# Fitting a nanobody to the helix and strand of a flavodoxin-like domain

A protein surface that mixes charged side chains with small nonpolar patches poses a chemical problem. A binder must cover the patches while replacing the hydrogen bonds that polar groups otherwise make with water. The site considered here, on a flavodoxin-like domain-containing protein from Beggiatoa, is such a surface: glutamates, an aspartate, lysines and arginines surround a few valines, mostly on a helix and a neighboring strand.

Target sequence: MKKKVLITYASRAGSTQGIAQAIGEVFVRHEADVEVRFILDIKDIQTYDIVIIGSPIRDMAWLPEAIRFINIQQQALKHKKVAYFIVGMTLRENTPENCETALHVLDPIKQILQPIDIGLFAGALLRDKRLKFIWWFIAKITGLPDGDFRNFHLVREWADQLAKRLLQEESVPNIAEVSTLQTEK

Starting nanobody sequence: QVQLQESGGGLVQAGGSLRLSCATSTHTSSLAVLAWFRQAPGKEREFVAVLYGISGYTDYANSVKNRFTISRDNAKNTVYLQMNSLKPEDTAVYYCAANDDVVRGDRLEKYENWGQGTQVTVSS

Computed backbone of the complex, before any changes:
Amino acid sequence: MKKKVLITYASRAGSTQGIAQAIGEVFVRHEADVEVRFILDIKDIQTYDIVIIGSPIRDMAWLPEAIRFINIQQQALKHKKVAYFIVGMTLRENTPENCETALHVLDPIKQILQPIDIGLFAGALLRDKRLKFIWWFIAKITGLPDGDFRNFHLVREWADQLAKRLLQEESVPNIAEVSTLQTEK
Amino acid sequence: QVQLQESGGGLVQAGGSLRLSCATSTHTSSLAVLAWFRQAPGKEREFVAVLYGISGYTDYANSVKNRFTISRDNAKNTVYLQMNSLKPEDTAVYYCAANDDVVRGDRLEKYENWGQGTQVTVSS
Repeated sequence: MKKKVLITYASRAGSTQGIAQAIGEVFVRHEADVEVRFILDIKDIQTYDIVIIGSPIRDMAWLPEAIRFINIQQQALKHKKVAYFIVGMTLRENTPENCETALHVLDPIKQILQPIDIGLFAGALLRDKRLKFIWWFIAKITGLPDGDFRNFHLVREWADQLAKRLLQEESVPNIAEVSTLQTEK
Repeated sequence: QVQLQESGGGLVQAGGSLRLSCATSTHTSSLAVLAWFRQAPGKEREFVAVLYGISGYTDYANSVKNRFTISRDNAKNTVYLQMNSLKPEDTAVYYCAANDDVVRGDRLEKYENWGQGTQVTVSS
């Protein structure tokens, strides 16, 4: 049977959407029944076997709609295979400090539902060109450069390993176990 | 919502080639999945080819593999199907399809946007 996989994401500037789509393409190549959906468009998750949930970091937290989704859906999610991914501009530098900070954003959510895996990915400042001077000024103050820092190779590698783990639902039966069951005939 | 219009169909001799075009009303770069399907008289619509927008990954039905090529030109907002070594069994109405989000692209029920179709006839 093909596993049904939902990849869902919260977003403000659109950079998380592209990462979610890339994860979805990897799961399609692993022959899963994939849907990539914006998180506010989801009404019911009962039919999915695997749910992958992503959000950017804003103000040291996931977006409120991602947190709300997990709260509302927590009873259904606990019977499914769940993974998270985090998108953040500080992750353009994969220092241990930046990764630890990003992971701690999820501490309250892990209390609700522990994931199988967490992906950490750099984001992008995908800007309205009419606001170009404002973004330049913000970059000078914060030290956060504008642009697209997403590494889709890392996203695809993470997704490929995750798909191998989550879509390989069968184990080869132990020969001793199989022989015992068959020899009683 | 997204409008798709096929062109380039027609009559061709077996062994010949034909290129189908599909014009889109929106940027092809914003479409996550682009595909071609076909329907022969009295048969169900069947998968032909798919292109995934982020990676550029393509896949094909076994019956057309190595003969057909899906591609796109984002500058022209156009999807193509290059059909080589055509056989009489390739005779069908060919449909362009697209989706804003990644779905399993060989499943016709997953697509929200369809063209009206273009006839391809391969004579023996």

All structures and effects described here are computed, not measured. Residues are numbered sequentially along each chain, not by an antibody convention, and CDR1 to CDR3 are the nanobody's binding loops. Every mutation is in the nanobody, and each design is compared with its parent, the best design up to that point.

## Tyr57Leu

Tyr57, in CDR2, rests against Arg29 of the target helix. With leucine in its place, predicted affinity is much lower, and the parent is kept. No reliable binding geometry emerges. A flat aromatic ring may suit arginine's long, positively charged side chain better than a branched aliphatic group does.

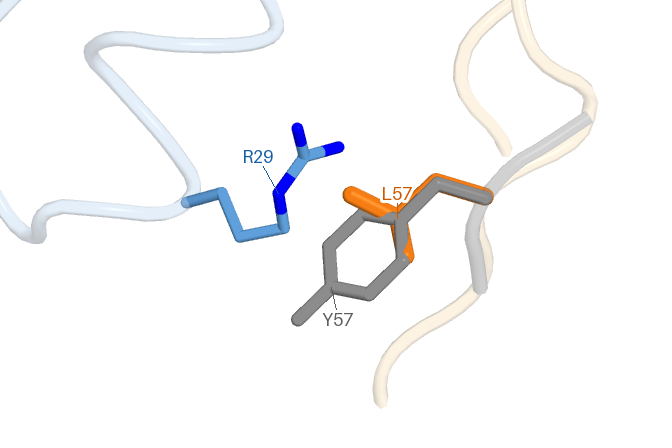
Tyr57Leu beside target Arg29, with the old side chain in gray, the new in orange and the target in blue. Throughout, dashed lines are the polar contacts of just the one model drawn; the text goes by what most predictions agree on, which may be fewer bonds.

## Leu108Arg

Leu108, in CDR3, has no persistent contact with the target. Arginine here is favored by the calculation, and this design becomes the parent. Arg108 makes no lasting contact either, so the interface does not explain the gain.

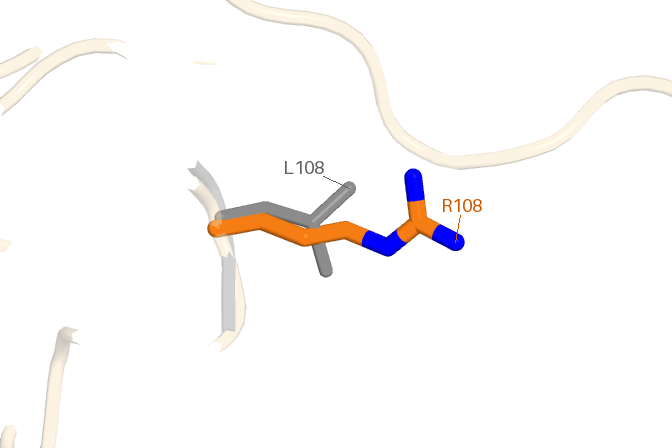
Leu108Arg, with no target residue near enough to be drawn.

## Tyr52Phe and Ser55Asp

In CDR2, Tyr52 lies against target Glu25 and Val28, while Ser55 hydrogen-bonds to Glu25 through backbone and side chain. The pair is strongly disfavored by the calculation and is discarded. The model cannot place this nanobody with confidence. Aspartate would face a like charge in Glu25, but the loss of tyrosine's hydroxyl could also matter.

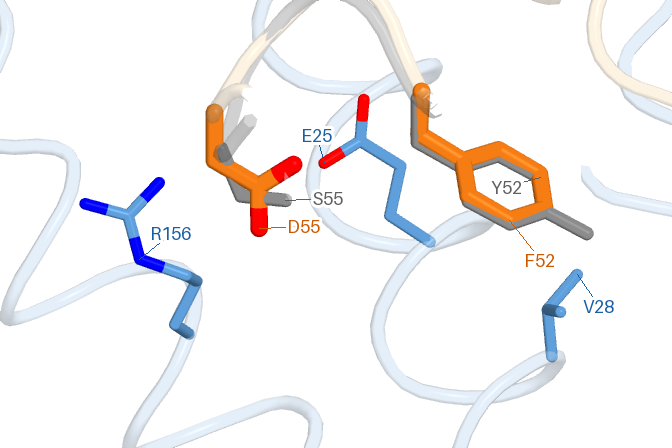
Tyr52Phe and Ser55Asp, overlaid on the parent's pose, near target Glu25, Val28 and Arg156.

## Ile54Asn and Lys110Phe

Ile54 of CDR2 touches target Gln21, Ala22, Glu25 and Phe152, and its backbone bonds to Glu25. Lys110 of CDR3 forms salt bridges with target Asp33 and Glu35, close to target Lys4. Predicted affinity falls sharply, so the parent stands. No dependable complex is found. Phenylalanine cannot pair with the acids, a plausible cost that cannot be separated from the change at position 54.

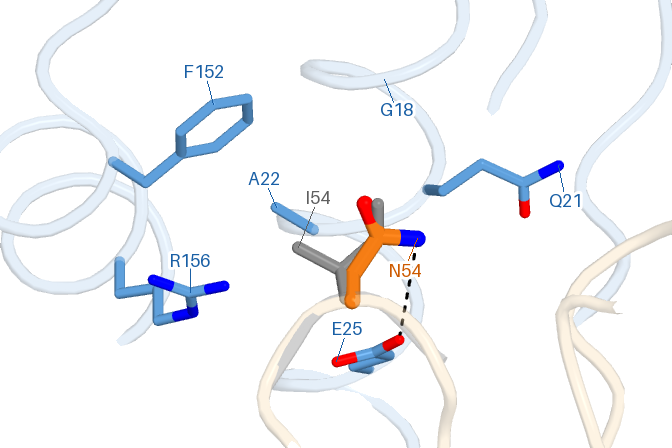
Ile54Asn near target Gln21, Ala22, Glu25 and Phe152.

## Tyr52Gly and Val102Asn

Tyr52 covers target Glu25 and Val28. Val102, in CDR3, nestles among target Gln21, Gly24, Glu25 and Val36, with backbone hydrogen bonds to Gln21 and the main chain of Val36. The calculation heavily disfavors this design, which is dropped. Its position on the target is uncertain. Removing a ring and making the valine polar probably strips away much of the nonpolar contact.

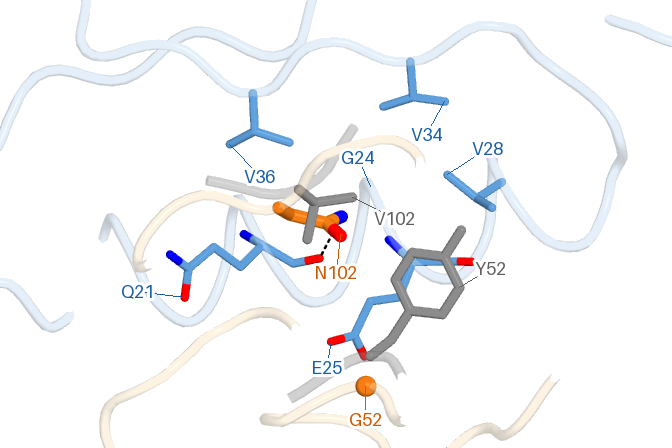
Tyr52Gly and Val102Asn near target Gly24, Glu25, Val28 and Val36.

## Arg104Tyr and Lys110Glu

Arg104, in CDR3, touches target Lys2 and Glu31 and hydrogen-bonds to the main chain at Glu31 and Val34. Lys110 pairs with target Asp33 and Glu35. Changing both gives far lower predicted affinity, and neither mutation is kept. No convincing pose results. A likely cause is that two positive charges leave an acidic region and a negative one arrives.

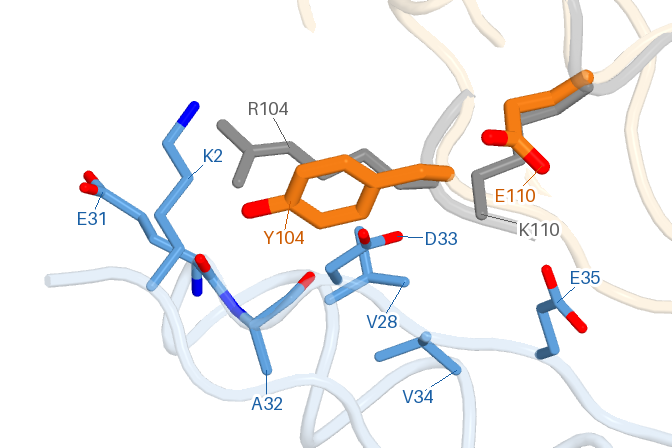
Arg104Tyr and Lys110Glu, overlaid on the parent's pose, near target Glu31, Asp33, Val34 and Glu35.

## Gly53Asn and Asp101Tyr

Gly53 of CDR2 only grazes target Glu25. Asp101 of CDR3 hydrogen-bonds to target Gln21 and touches Val36. Predicted affinity is higher, making this design the parent.

The Asn53 backbone now bonds to Glu25, and Tyr101 leans on target Glu35 and Arg37. Meanwhile, Ile54 loses contact with Gln21, and Lys110 moves away from Glu35 and Lys4. Removing a negative charge near the acidic strand may help, although either mutation could be responsible.

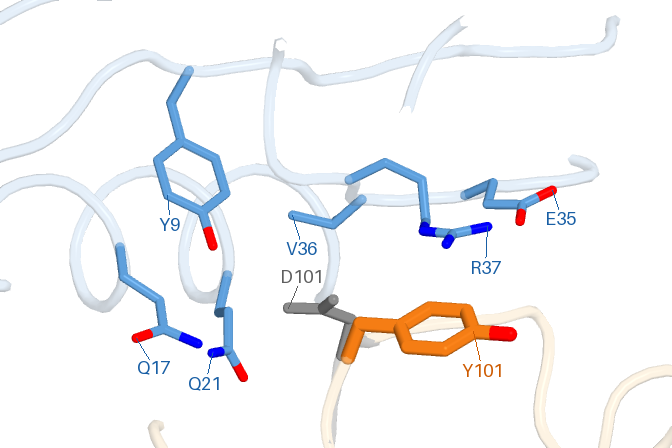
Asp101Tyr near target Gln21, Glu35, Val36 and Arg37.

## Leu34Met and Tyr101Gln

Leu34, in CDR1, has no stable target contact, and Tyr101 lies on target Glu35 and Arg37. The calculation favors the double mutant, which takes over as parent.

Met34 also stays clear of the target. Gln101 hydrogen-bonds to target Tyr9 and Gln21 and touches Tyr9 and Val36. The nanobody's Asp100 backbone gains a bond to Gln21, Lys110 returns to Glu35 and the vicinity of Lys4, and Arg104 stops touching Lys2. Glutamine plausibly supplies hydrogen bonds without aspartate's charge, but an indirect contribution from Met34 remains possible.

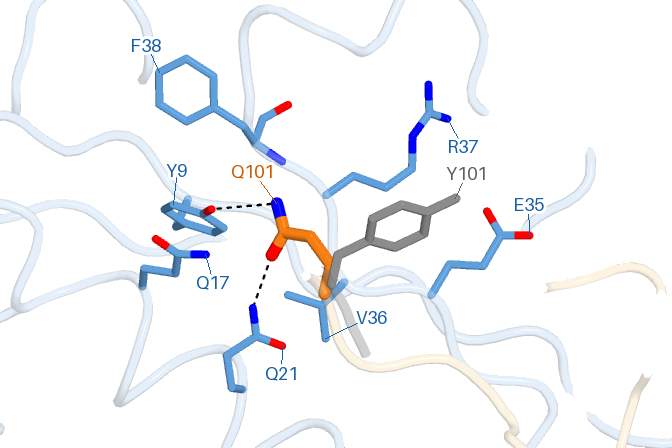
Tyr101Gln near target Tyr9, Gln21, Val36 and Arg37.

## Val102Pro and Arg104Lys

Val102 and Arg104 bond backbone to backbone with target Val36 and Val34, respectively, and the nanobody's arginine also contacts Glu31 and Asp33. Predicted affinity is much lower, and the parent remains. The calculation settles on no clear arrangement. Proline lacks a backbone NH and may disrupt the strand pairing, while lysine keeps arginine's charge but not its hydrogen-bonding geometry.

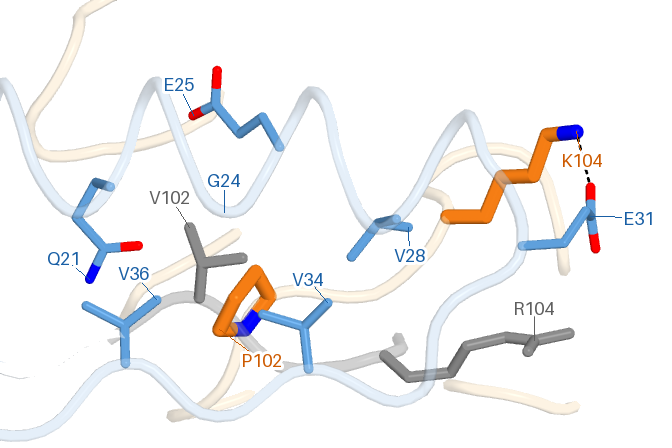
Val102Pro and Arg104Lys near target Gln21, Glu31, Val34 and Val36.

## Asn53Ile and Arg107Tyr

In the current parent, Asn53 only brushes target Glu25, and Arg107 of CDR3 forms a salt bridge with target Asp33. This combination is strongly disfavored by the calculation and is set aside.

Ile53 remains marginal, while Tyr107 touches Asp33 without balancing its charge. Gln101 loses its bond to target Gln21, and Arg104 again touches target Lys2. The missing salt bridge is a reasonable suspect, though isoleucine could also distort CDR2.

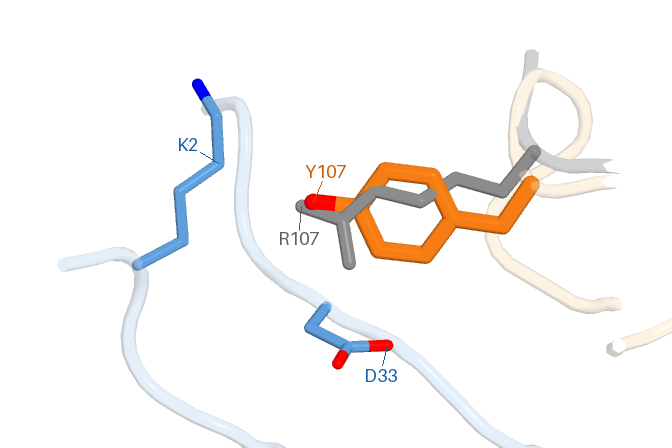
Arg107Tyr near target Lys2 and Asp33.

## Tyr52Ile and Arg107Asp

Tyr52 sits on target Glu25 and Val28, and Arg107 pairs with target Asp33. A large drop in predicted affinity follows, leaving the parent unchanged. The binding mode is unresolved. Aspartate would turn attraction to Asp33 into repulsion, and isoleucine may be a poor substitute for the ring.

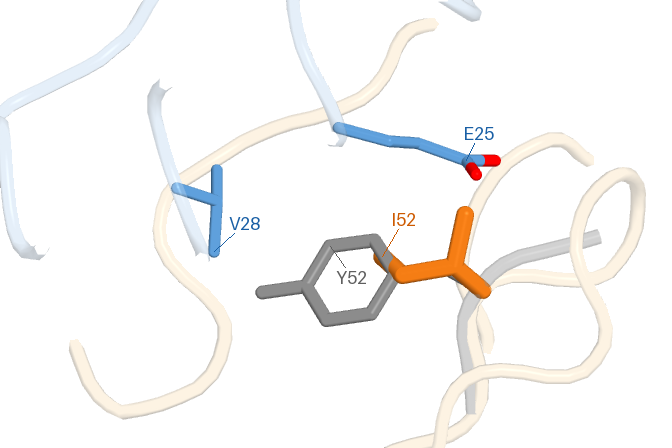
Tyr52Ile, overlaid on the parent's pose, beside target Glu25 and Val28.

## Asn53Ser and Ile54Ser

Asn53 is at the fringe of target Glu25. Ile54 touches target Gln21, Glu25 and Phe152 and bonds to Glu25 through its backbone. With two serines, predicted affinity rises, and this design is the new parent.

The backbones of Ser53, Ser54 and Ser55 now all bond to Glu25. Ser54 also touches target Ala22 and bonds to target Arg156 through backbone and side chain, while Asp100 loses its bond to Gln21. Small polar residues may let the loop close around the glutamate, outweighing the lost contact with Phe152.

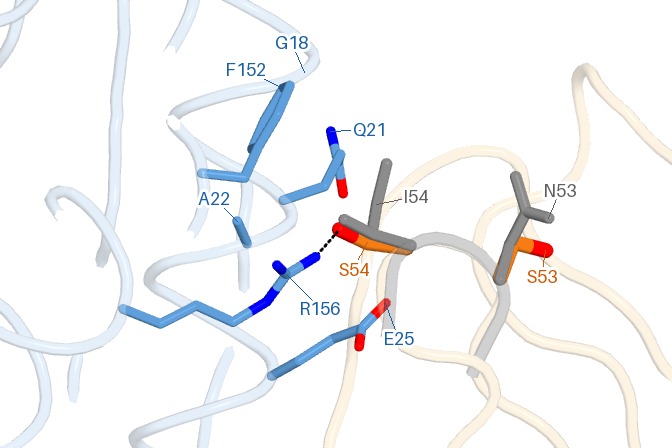
Asn53Ser and Ile54Ser near target Ala22, Glu25, Phe152 and Arg156.

## Ser54Tyr and Ser55Val

Both serines hydrogen-bond to target Glu25, and Ser54 also bonds to target Arg156. The calculation strongly disfavors replacing them this way, so they stay.

Tyr54 spreads over target Gly18, Gln21, Ala22 and Phe152, and Val55 touches Ala22, Glu25 and Arg156. The backbone bonds to Glu25 survive, but the serines' other hydrogen bonds vanish, as do those from Arg104 to target Glu31 and Val34. Added packing apparently does not repay these losses.

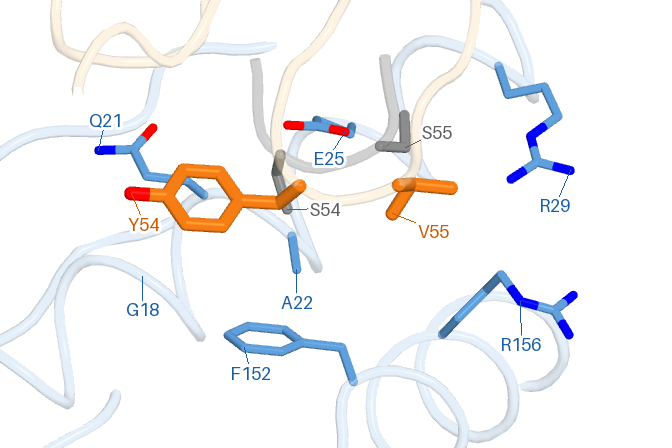
Ser54Tyr and Ser55Val near target Ala22, Glu25, Phe152 and Arg156.

## Tyr52Leu and Val102Met

Tyr52 contacts target Glu25 and Val28, and Val102 fits against target Gln21, Gly24, Glu25 and Val36. Predicted affinity is far lower, and the design is not carried forward.

Leu52 touches only Glu25. Met102 keeps the backbone pairing with Val36 and reaches Val28, but leaves Gly24 and Glu25 and no longer bonds to Gln21. Gln101 and Arg104 lose bonds to target Gln21 and Glu31, respectively. Preserving hydrophobicity seems insufficient when shape changes.

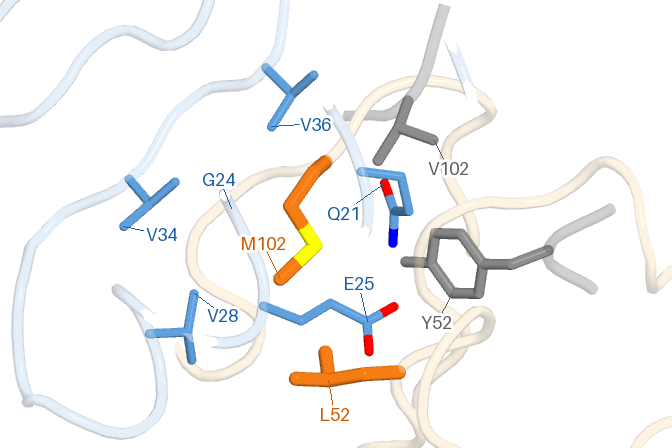
Tyr52Leu and Val102Met near target Gly24, Glu25, Val28 and Val36.

## Ser54Lys and Ser55Lys

The hydroxyl of Ser54 bonds to target Arg156, and that of Ser55 to target Glu25. Two lysines are heavily disfavored by the calculation, and the parent is retained.

Both keep backbone bonds to Glu25, yet neither forms a salt bridge with it. Lys54 touches target Gly18, Glu25 and Phe152, and Lys55 lies against the positive Arg156. The long chains probably overshoot the glutamate while sacrificing the hydroxyl bonds.

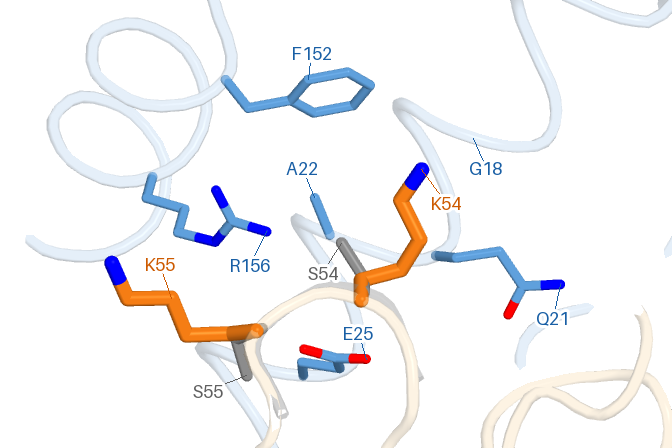
Ser54Lys and Ser55Lys near target Gly18, Glu25, Phe152 and Arg156.

## Tyr52Trp and Ser55Asp

Tyr52 and Ser55 both meet target Glu25, with the tyrosine also covering Val28. Predicted affinity drops steeply, and the pair is rejected. No trustworthy pose is obtained. Aspartate beside Glu25 is again a plausible problem, but the larger ring may also fit badly.

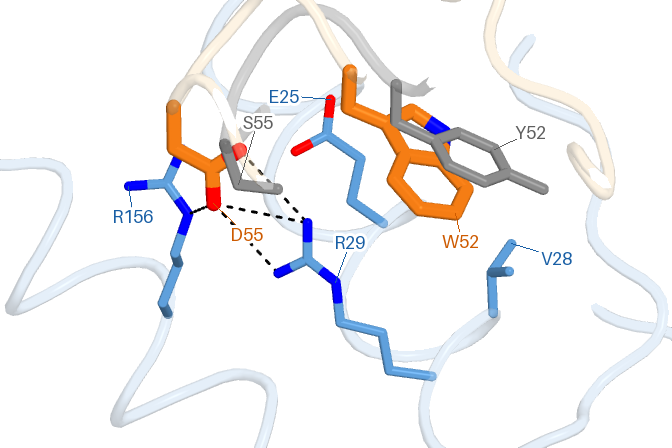
Tyr52Trp and Ser55Asp near target Glu25, Val28, Arg29 and Arg156.

## Tyr52Leu

Here only Tyr52, which lies on target Glu25 and Val28, is changed. Leucine is strongly disfavored by the calculation, so tyrosine stays.

Leu52 still touches both residues, while Arg104 loses its bond to target Glu31 and comes against Lys2. The contacts do not fully explain so large an effect, but the ring's shape or hydroxyl may help position the nanobody. This mutation alone could therefore account for the earlier result with Val102Met.

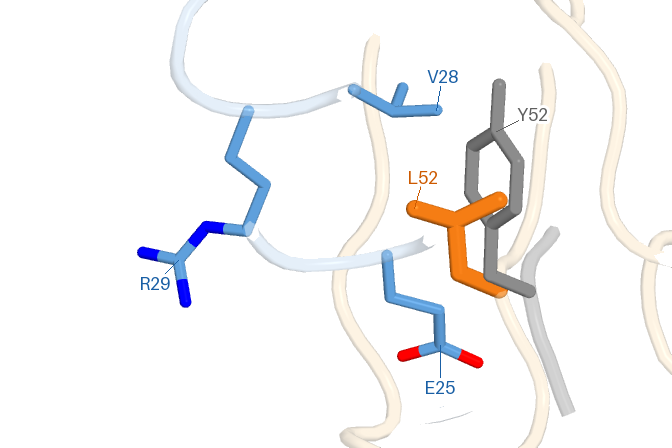
Tyr52Leu near target Glu25, Val28 and Arg29.

## The resulting nanobody

The best design is the one produced by Asn53Ser and Ile54Ser. Relative to the start, it carries Leu34Met, Gly53Ser, Ile54Ser, Asp101Gln and Leu108Arg. Its predicted affinity is much higher, and its interface is modelled with confidence.

Final nanobody sequence: QVQLQESGGGLVQAGGSLRLSCATSTHTSSLAVMAWFRQAPGKEREFVAVLYSSSGYTDYANSVKNRFTISRDNAKNTVYLQMNSLKPEDTAVYYCAANDQVVRGDRREKYENWGQGTQVTVSS

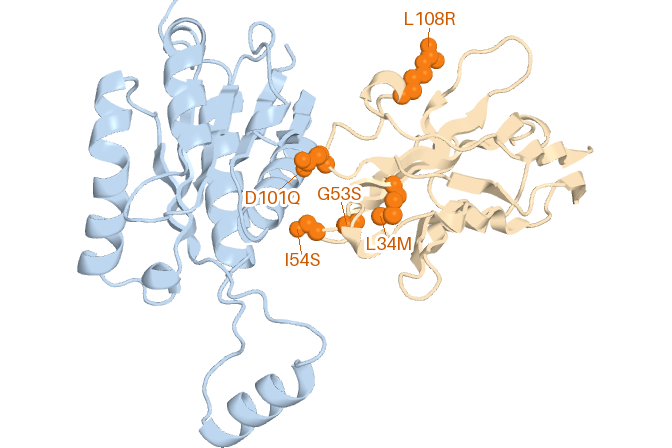
The whole complex, with the target pale blue, the nanobody pale orange and side chains that differ from the start as orange spheres.

## What the predictions favor

Against the target helix, the predictions favor tyrosines at nanobody positions 52 and 57, covering Glu25, Val28 and Arg29. Leucine alone at either position is very costly. Between them, serines at 53 to 55 present hydrogen-bonding groups to target Glu25 and Arg156.

Along the target strand, they favor a neutral amide at nanobody position 101, reaching target Tyr9 and Gln21, and a compact valine at 102. The backbones of Val102 and Arg104 pair with target Val36 and Val34, while positive side chains at 104, 107 and 110 meet target Glu31, Asp33 and Glu35. Arg108 is also favored, without an evident contact.

The calculations argue against negative charge facing the target's acids, bulky or long residues at both 54 and 55, and proline in the paired backbone. These preferences, like most of those along the strand, come from combined mutations, so they describe the favored arrangement more securely than the contribution of any one residue.